The target is UPF0235 protein FVE67_08905, from Bacteria.

Target sequence: MSAIKPHPEGTLLRIHVQPKARRTELAGSHGEALKIRVAAPALEGRANRALLEFLAQTLDLKKADLELLSGERSREKTVLIRGVSPEEVSRRLDLR

Starting minibinder sequence: MRKAREARRLLRELGRTSGSEARELYREARRVVDALGLSREQREAIFEAMMEIWQKRDPRSPRARAALRLLERLVAQ

Predicted starting complex, target first:
């Protein structure tokens, strides 16, 4: 899975965001990224906040352990997940 | 200028490290790059290049070269 890569502080997750969804959920792959539908409009960072909240809950982490490294204004995003290995991220997201 | 030279050095060193050393170098590189006064777009490009260098052990990639050239221009000022 090319969406999940190692990082010196943990794991990088590449994401393609589909905003304005009915619910926030994992939705398979989009190229080399993980597709995530987000139940939020793409306005004023709302989709970004909903994405990070969903990831924190799904990964059983605090929001402080997550950082949006790139793609703040793009559907193509990269999130740093601190303190968790790529293998553990994959397990917690059930991406086997 | 001085910080840009340091950032360039750290990016090159990062590609040769692993474990806790890589973590420490990444944190230092990030602090130095954040202090350069770059645009958000430039910072994101440099951080993406840092990870590409570290993950692929390849400082010669197009993204890595572009980031190093940006830093070289800042050093020359």
């Amino acid at each position: 899975m090319s969406a999940i890569k190692p990082h010196p502080e943990g794991t990088l997750l590449r994401i393609h965001v589909q905003p304005k969804a009915r619910r926030t959920e994992l939705a398979g792959s989009h190229g080399e990224a993980l597709k995530i539908r987000v139940a939020a409009p793409a306005l004023e960072g709302r989709a970004n906040r909903a994405l990070l909240e969903f990831l924190a809950q799904t990964l059983d982490l605090k929001k402080a352990d997550l950082e949006l490294l790139s793609g703040e204004r793009s559907r193509e995003k990269t999130v740093l997940i601190r303190g968790v290995s790529p293998e553990e991220v994959s397990r917690r997201l059930d991406l086997r | 200028m001085r910080k840009a030279r340091e950032a360039r050095r750290l990016l090159r060193e990062l590609g040769r490290t692993s474990g806790s050393e890589a973590r420490e170098l990444y944190r230092e590189a990030r602090r130095v790059v954040d202090a350069l006064g770059l645009s958000r777009e430039q910072r994101e490009a440099i951080f993406e290049a840092m990870m590409e260098i570290w993950q692929k052990r390849d400082p010669r990639s197009p993204r890595a070269r572009a980031a190093l050239r940006l830093l070289e221009r800042l050093v020359a000022q």

All structures and binding outcomes here are computed rather than measured.

## Candidate 1

True or false: a binder carrying Y26→L/R27→K/E44→L binds about as well as the starting baseline?

False; predicted binding is far worse. In the baseline, binder helix 2 sets Y26 against target loop residues H7, P8 and E9, while R27 forms a salt bridge with E9. On helix 3, E44 meets target S70. The candidate cannot be placed reliably, and no single mutation can be blamed.

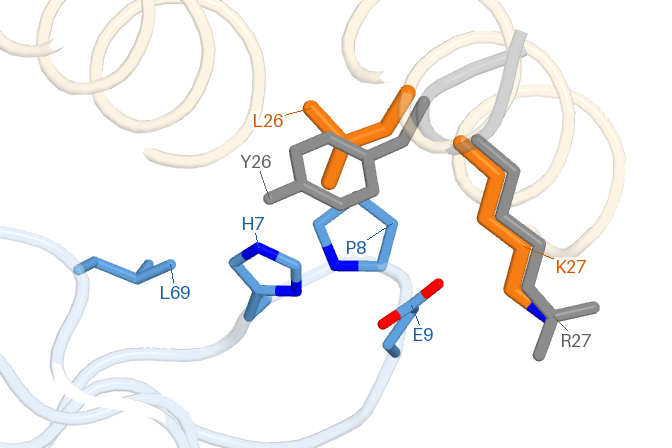
Y26→L/R27→K overlaid on the baseline pose, with old side chains gray, new ones orange, and target H7, P8, E9 and L69 blue. Each close-up shows one of several predicted models, with close polar atoms joined by dashes; the text goes by what most predictions agree on, which may be fewer bonds.

## Candidate 2

How does R23→Y change binding?

It sharply erodes predicted binding. On helix 2, R23 lies against target P8 and E9, but with tyrosine no dependable complex emerges. A flexible, positive side chain may suit this acidic spot better than a neutral ring.

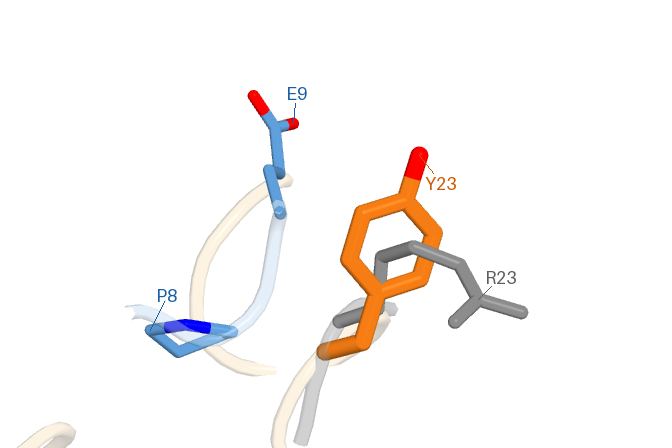
R23→Y overlaid on the baseline pose, beside target P8 and E9.

## Candidate 3

What is the binding consequence of W54→Y?

Predicted binding is reduced. On helix 3, W54 covers target P6, H7 and P8. Tyrosine's smaller ring may cover this stretch less fully, although the candidate's placement is uncertain.

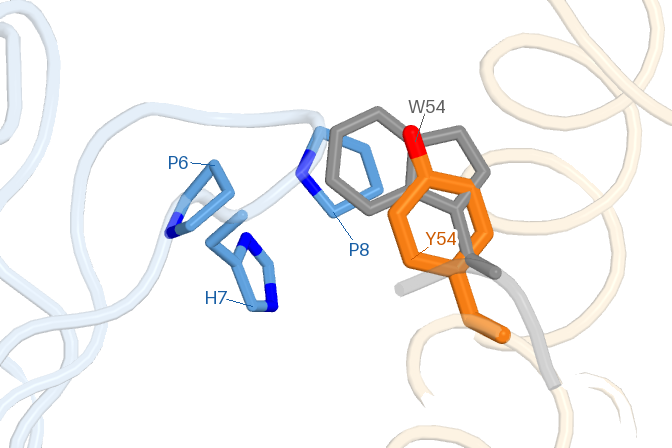
W54→Y beside target P6, H7 and P8.

## Candidate 4

Would binding suffer with L14→M/Y26→Q/R27→N?

Yes, predicted binding suffers badly. Binder L14, on helix 1, has no lasting target contact. The other mutations remove the ring against target H7, P8 and E9 and the charge paired with E9. Those losses are plausible causes, but the effects are inseparable and the complex is unresolved.

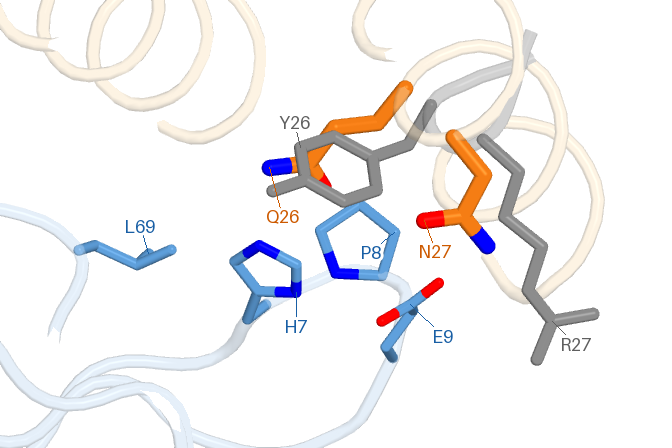
Y26→Q/R27→N overlaid on the baseline pose, near target H7, P8, E9 and L69.

## Candidate 5

True or false: Q55→H leaves binding about the same?

False; predicted binding is far better, and this becomes the baseline. On helix 3, either side chain touches target K5 and hydrogen-bonds to the P6 backbone. Elsewhere, binder E44 gains a hydrogen bond to the backbone of target E72, though it also nears that residue's negative charge, and binder R63 approaches the similarly positive target R14. These mixed changes do not clearly explain the gain.

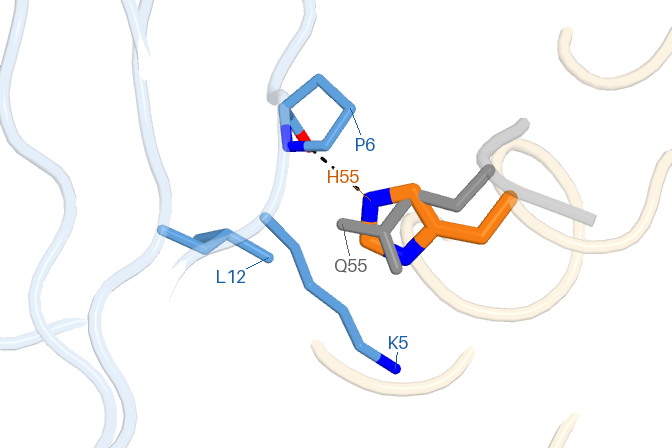
Q55→H beside target K5, P6 and L12.

## Candidate 6

What does Y26→I/W54→Q/H55→V do to binding?

It greatly weakens modelled binding and leaves no credible pose. The binder loses its aromatic rings along target K5 to E9, and valine's side chain cannot hydrogen-bond to target P6. Any of these losses could contribute.

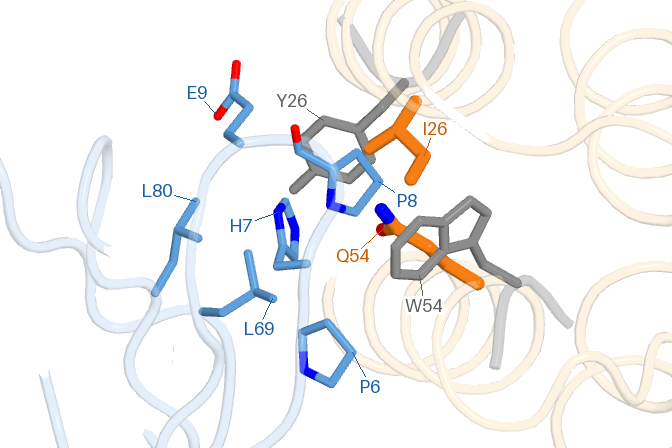
Y26→I/W54→Q overlaid on the baseline pose, near target P6, H7, P8 and E9.

## Candidate 7

How would you summarise the effect of L25→V?

Predicted binding is enhanced, so V25 joins H55 in the baseline. Neither leucine nor valine at this helix 2 position consistently touches the target, so contacts do not explain the result. The smaller side chain might adjust the binder's own packing.

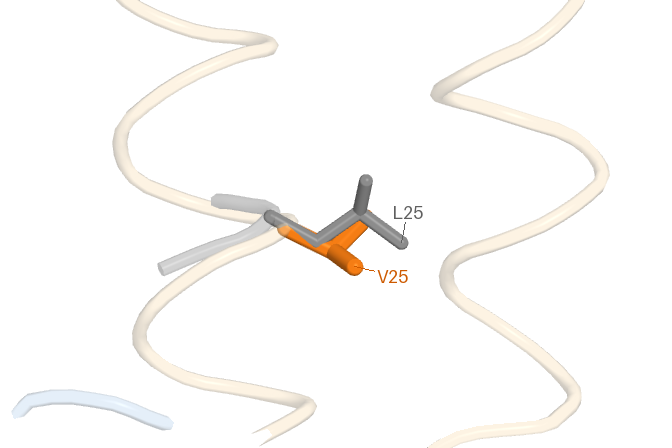
L25→V, with no target residue close enough to draw.

## Candidate 8

If E44→R were made, would binding suffer?

Yes, the computed loss is large. Binder E44 rests against target S70 and hydrogen-bonds to the backbone of loop residues G71 and E72. A carboxylate accepts hydrogen bonds from backbone amides, which arginine's side chain cannot do. That may be why the candidate finds no settled position.

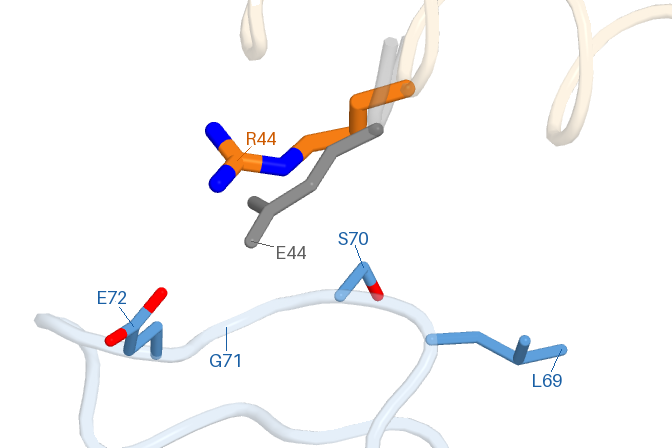
E44→R beside target L69, S70, G71 and E72.

## Candidate 9

True or false: the H55→Q candidate and the baseline bind about equally?

False; the reversion is predicted to bind worse, so H55 stays. Glutamine keeps the hydrogen bond to the target's P6 backbone but loses contact with K5. Histidine's ring may fit more snugly, though glutamine does reach K5 in the starting design.

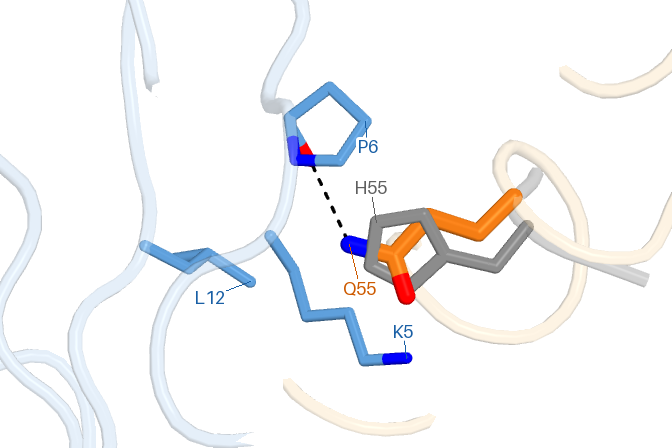
H55→Q beside target K5, P6 and L12.

## Candidate 10

How does E41→D/F47→Y/V75→A alter binding?

It boosts predicted binding, and all three mutations enter the baseline. On helix 3, F47 only grazes L69 on a target strand, whereas Y47 sits against it. Binder positions 41 (helix 3) and 75 (helix 4) make no persistent target contact before or after. Better hydrophobic packing is a plausible reason, but Y47 is not tested alone.

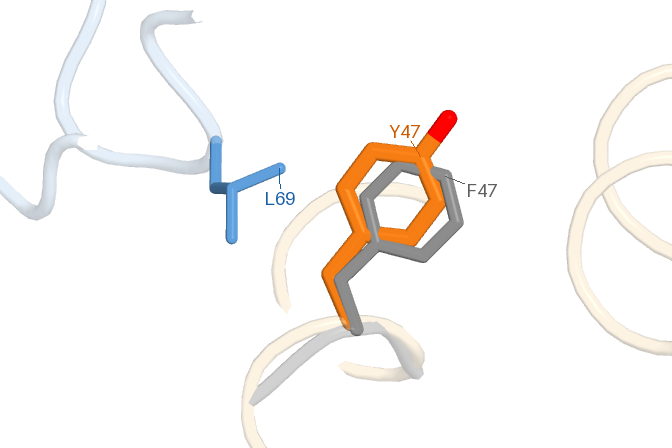
F47→Y beside target L69.

## Candidate 11

What follows for binding from M51→L/W54→Y/H55→Q?

Modelled binding is reduced. On helix 3, M51 touches target H7, P8 and L12, while leucine trades P8 for L69. Binder Y54 keeps target H7 and P8 but misses P6, and Q55 retains histidine's contacts. Binder A22 also leaves target P8. Poorer coverage of these prolines may explain the combined decline.

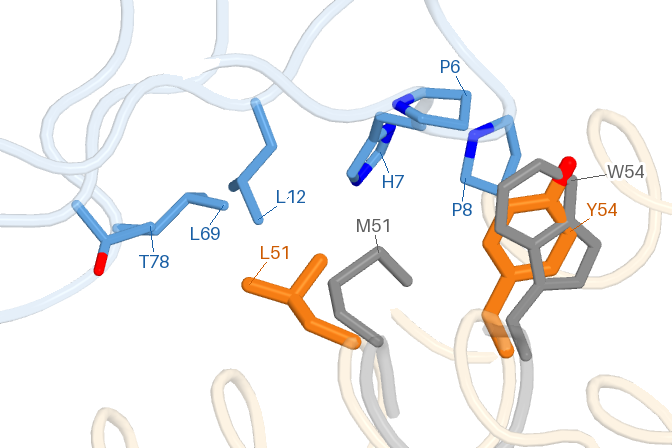
M51→L/W54→Y near target P6, H7, P8, L12 and L69.

## Candidate 12

Would E44→R harm binding on the updated baseline?

Yes, predicted binding again drops steeply, with no reliable pose. Binder E44 lies near the negative target E72, so a positive replacement might look attractive. Its hydrogen bonds to the target's G71 and E72 backbone apparently matter more than that repulsion.

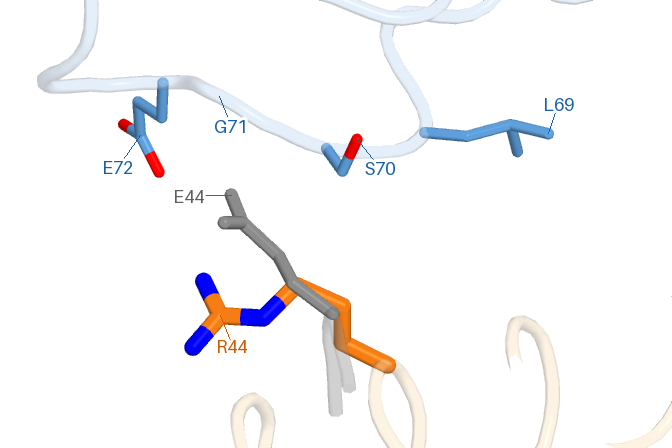
E44→R near target L69, S70, G71 and E72.

## Candidate 13

True or false: R23→M makes little difference to binding?

False; computed binding is far worse. Binder R23 now only brushes target P8 and E9, and methionine settles against P8. However, binder A22 loses P8, Y26 loses E9, and the salt bridge from R27 to E9 breaks. Since tyrosine also fares poorly, arginine may help hold this target loop against its binder neighbours.

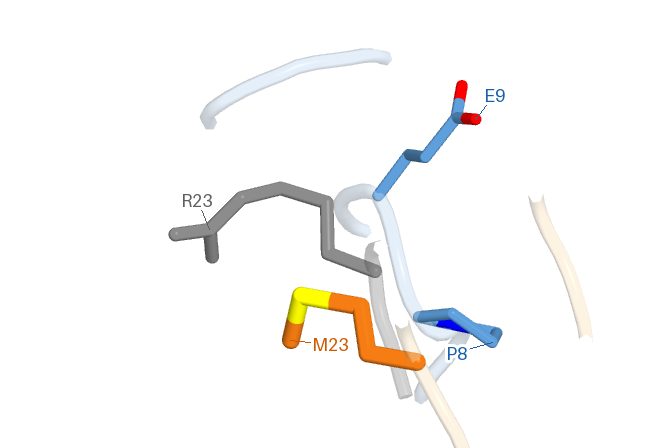
R23→M beside target P8 and E9.

## Candidate 14

How does W54→L affect binding?

It severely erodes predicted binding. Tryptophan spans target P6, H7 and P8, while leucine reaches only P8. Binder A22 also loses P8, although H55 gains target L12. Together with the tyrosine result, this suggests that the site needs a broad ring as well as hydrophobicity.

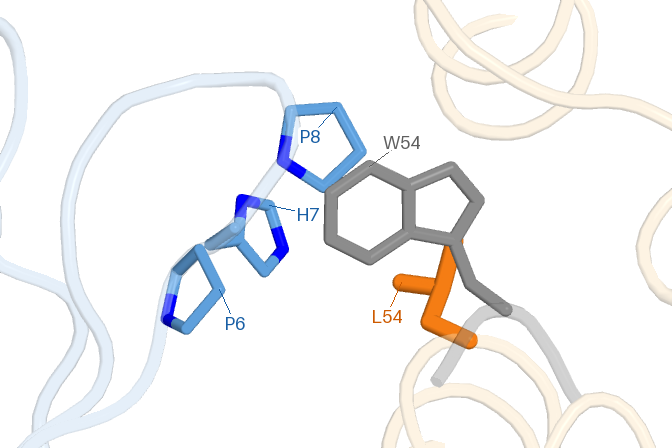
W54→L beside target P6, H7 and P8.

## Candidate 15

What is the consequence of R30→Y for binding?

Expected binding is greatly reduced, and the complex is poorly defined. On helix 2, R30 forms a salt bridge with target E67 while lying near the positive target R82. Tyrosine removes attraction and repulsion alike, so the salt bridge seems to matter more.

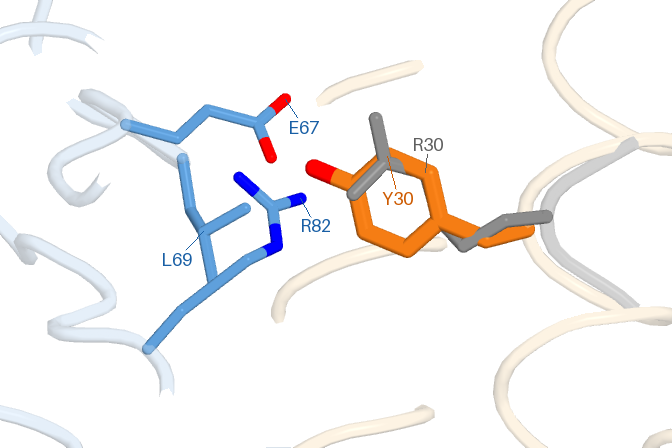
R30→Y overlaid on the baseline pose, near target E67, L69 and R82.

## Candidate 16

Would binding suffer under R40→H/E44→F/H55→E?

Yes, predicted binding falls heavily, with no trustworthy placement. These helix 3 mutations remove the arginine paired with target E72, the carboxylate bonded to the G71 and E72 backbone, and the ring against target K5. Their individual costs cannot be separated.

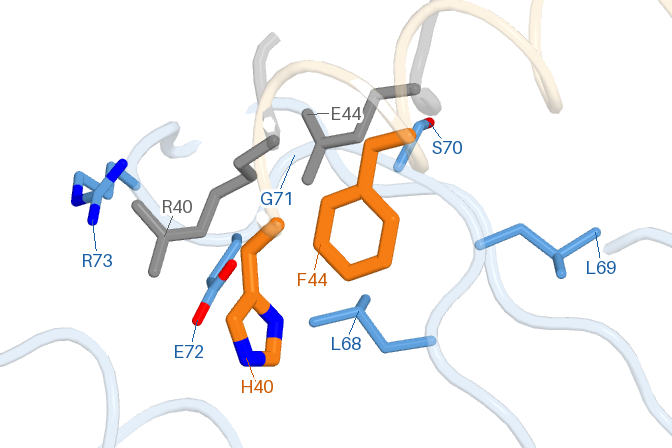
R40→H/E44→F near target S70, G71, E72 and R73.

## Candidate 17

True or false: the R27→N candidate binds about as well as the baseline?

False; it is predicted to bind far worse, and its position is uncertain. Short, neutral asparagine cannot reproduce arginine's salt bridge with target E9, suggesting that this pairing anchors helix 2.

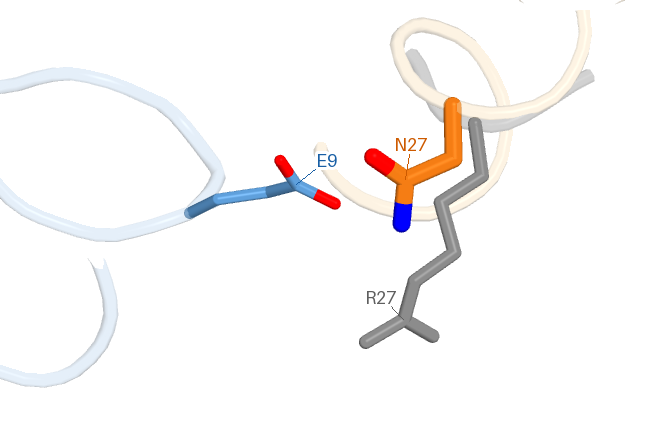
R27→N overlaid on the baseline pose, beside target E9.

## What the predictions favor

The best design is candidate 10, which carries L25→V/E41→D/F47→Y/Q55→H/V75→A. It has a confidently modelled interface and is predicted to bind far better than the start.

Final sequence: MRKAREARRLLRELGRTSGSEAREVYREARRVVDALGLSRDQREAIYEAMMEIWHKRDPRSPRARAALRLLERLAAQ

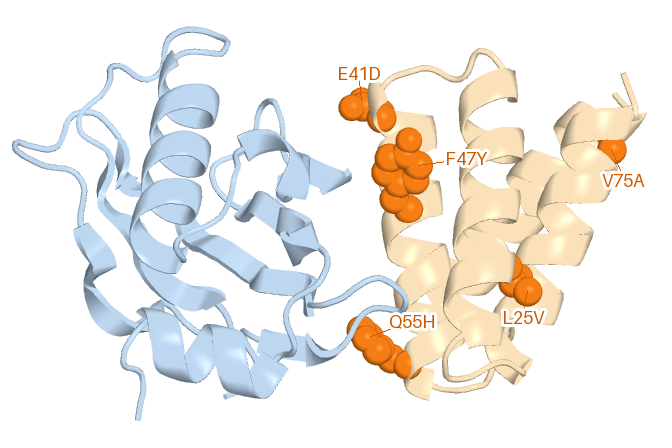
The final complex, with the target pale blue, the binder pale orange, and side chains that differ from the start as orange spheres.

Along target K5 to E9, the predictions favor broad rings and nonpolar coverage. Single mutations support the binder's tryptophan at 54 and histidine at 55. Binder M51 and Y26, which hydrogen-bonds to target H7 in the final model, also line this stretch, but are tested only in combinations.

The predictions also favor arginines facing the target's glutamates: binder R23 and R27 at E9, R30 at E67 and, less certainly, R40 at E72. Glutamate at binder position 44 suits the target's G71 and E72 backbone. Binder E48, never varied, pairs with target R14 and hydrogen-bonds to S70 and T78. Binder Y47 may help by covering target L69, while V25 is favored without steady contact.

The changes to avoid are shrinking the binder's W54, neutralising R23, R27 or R30, and reversing the charge of E44 merely because a like charge sits nearby.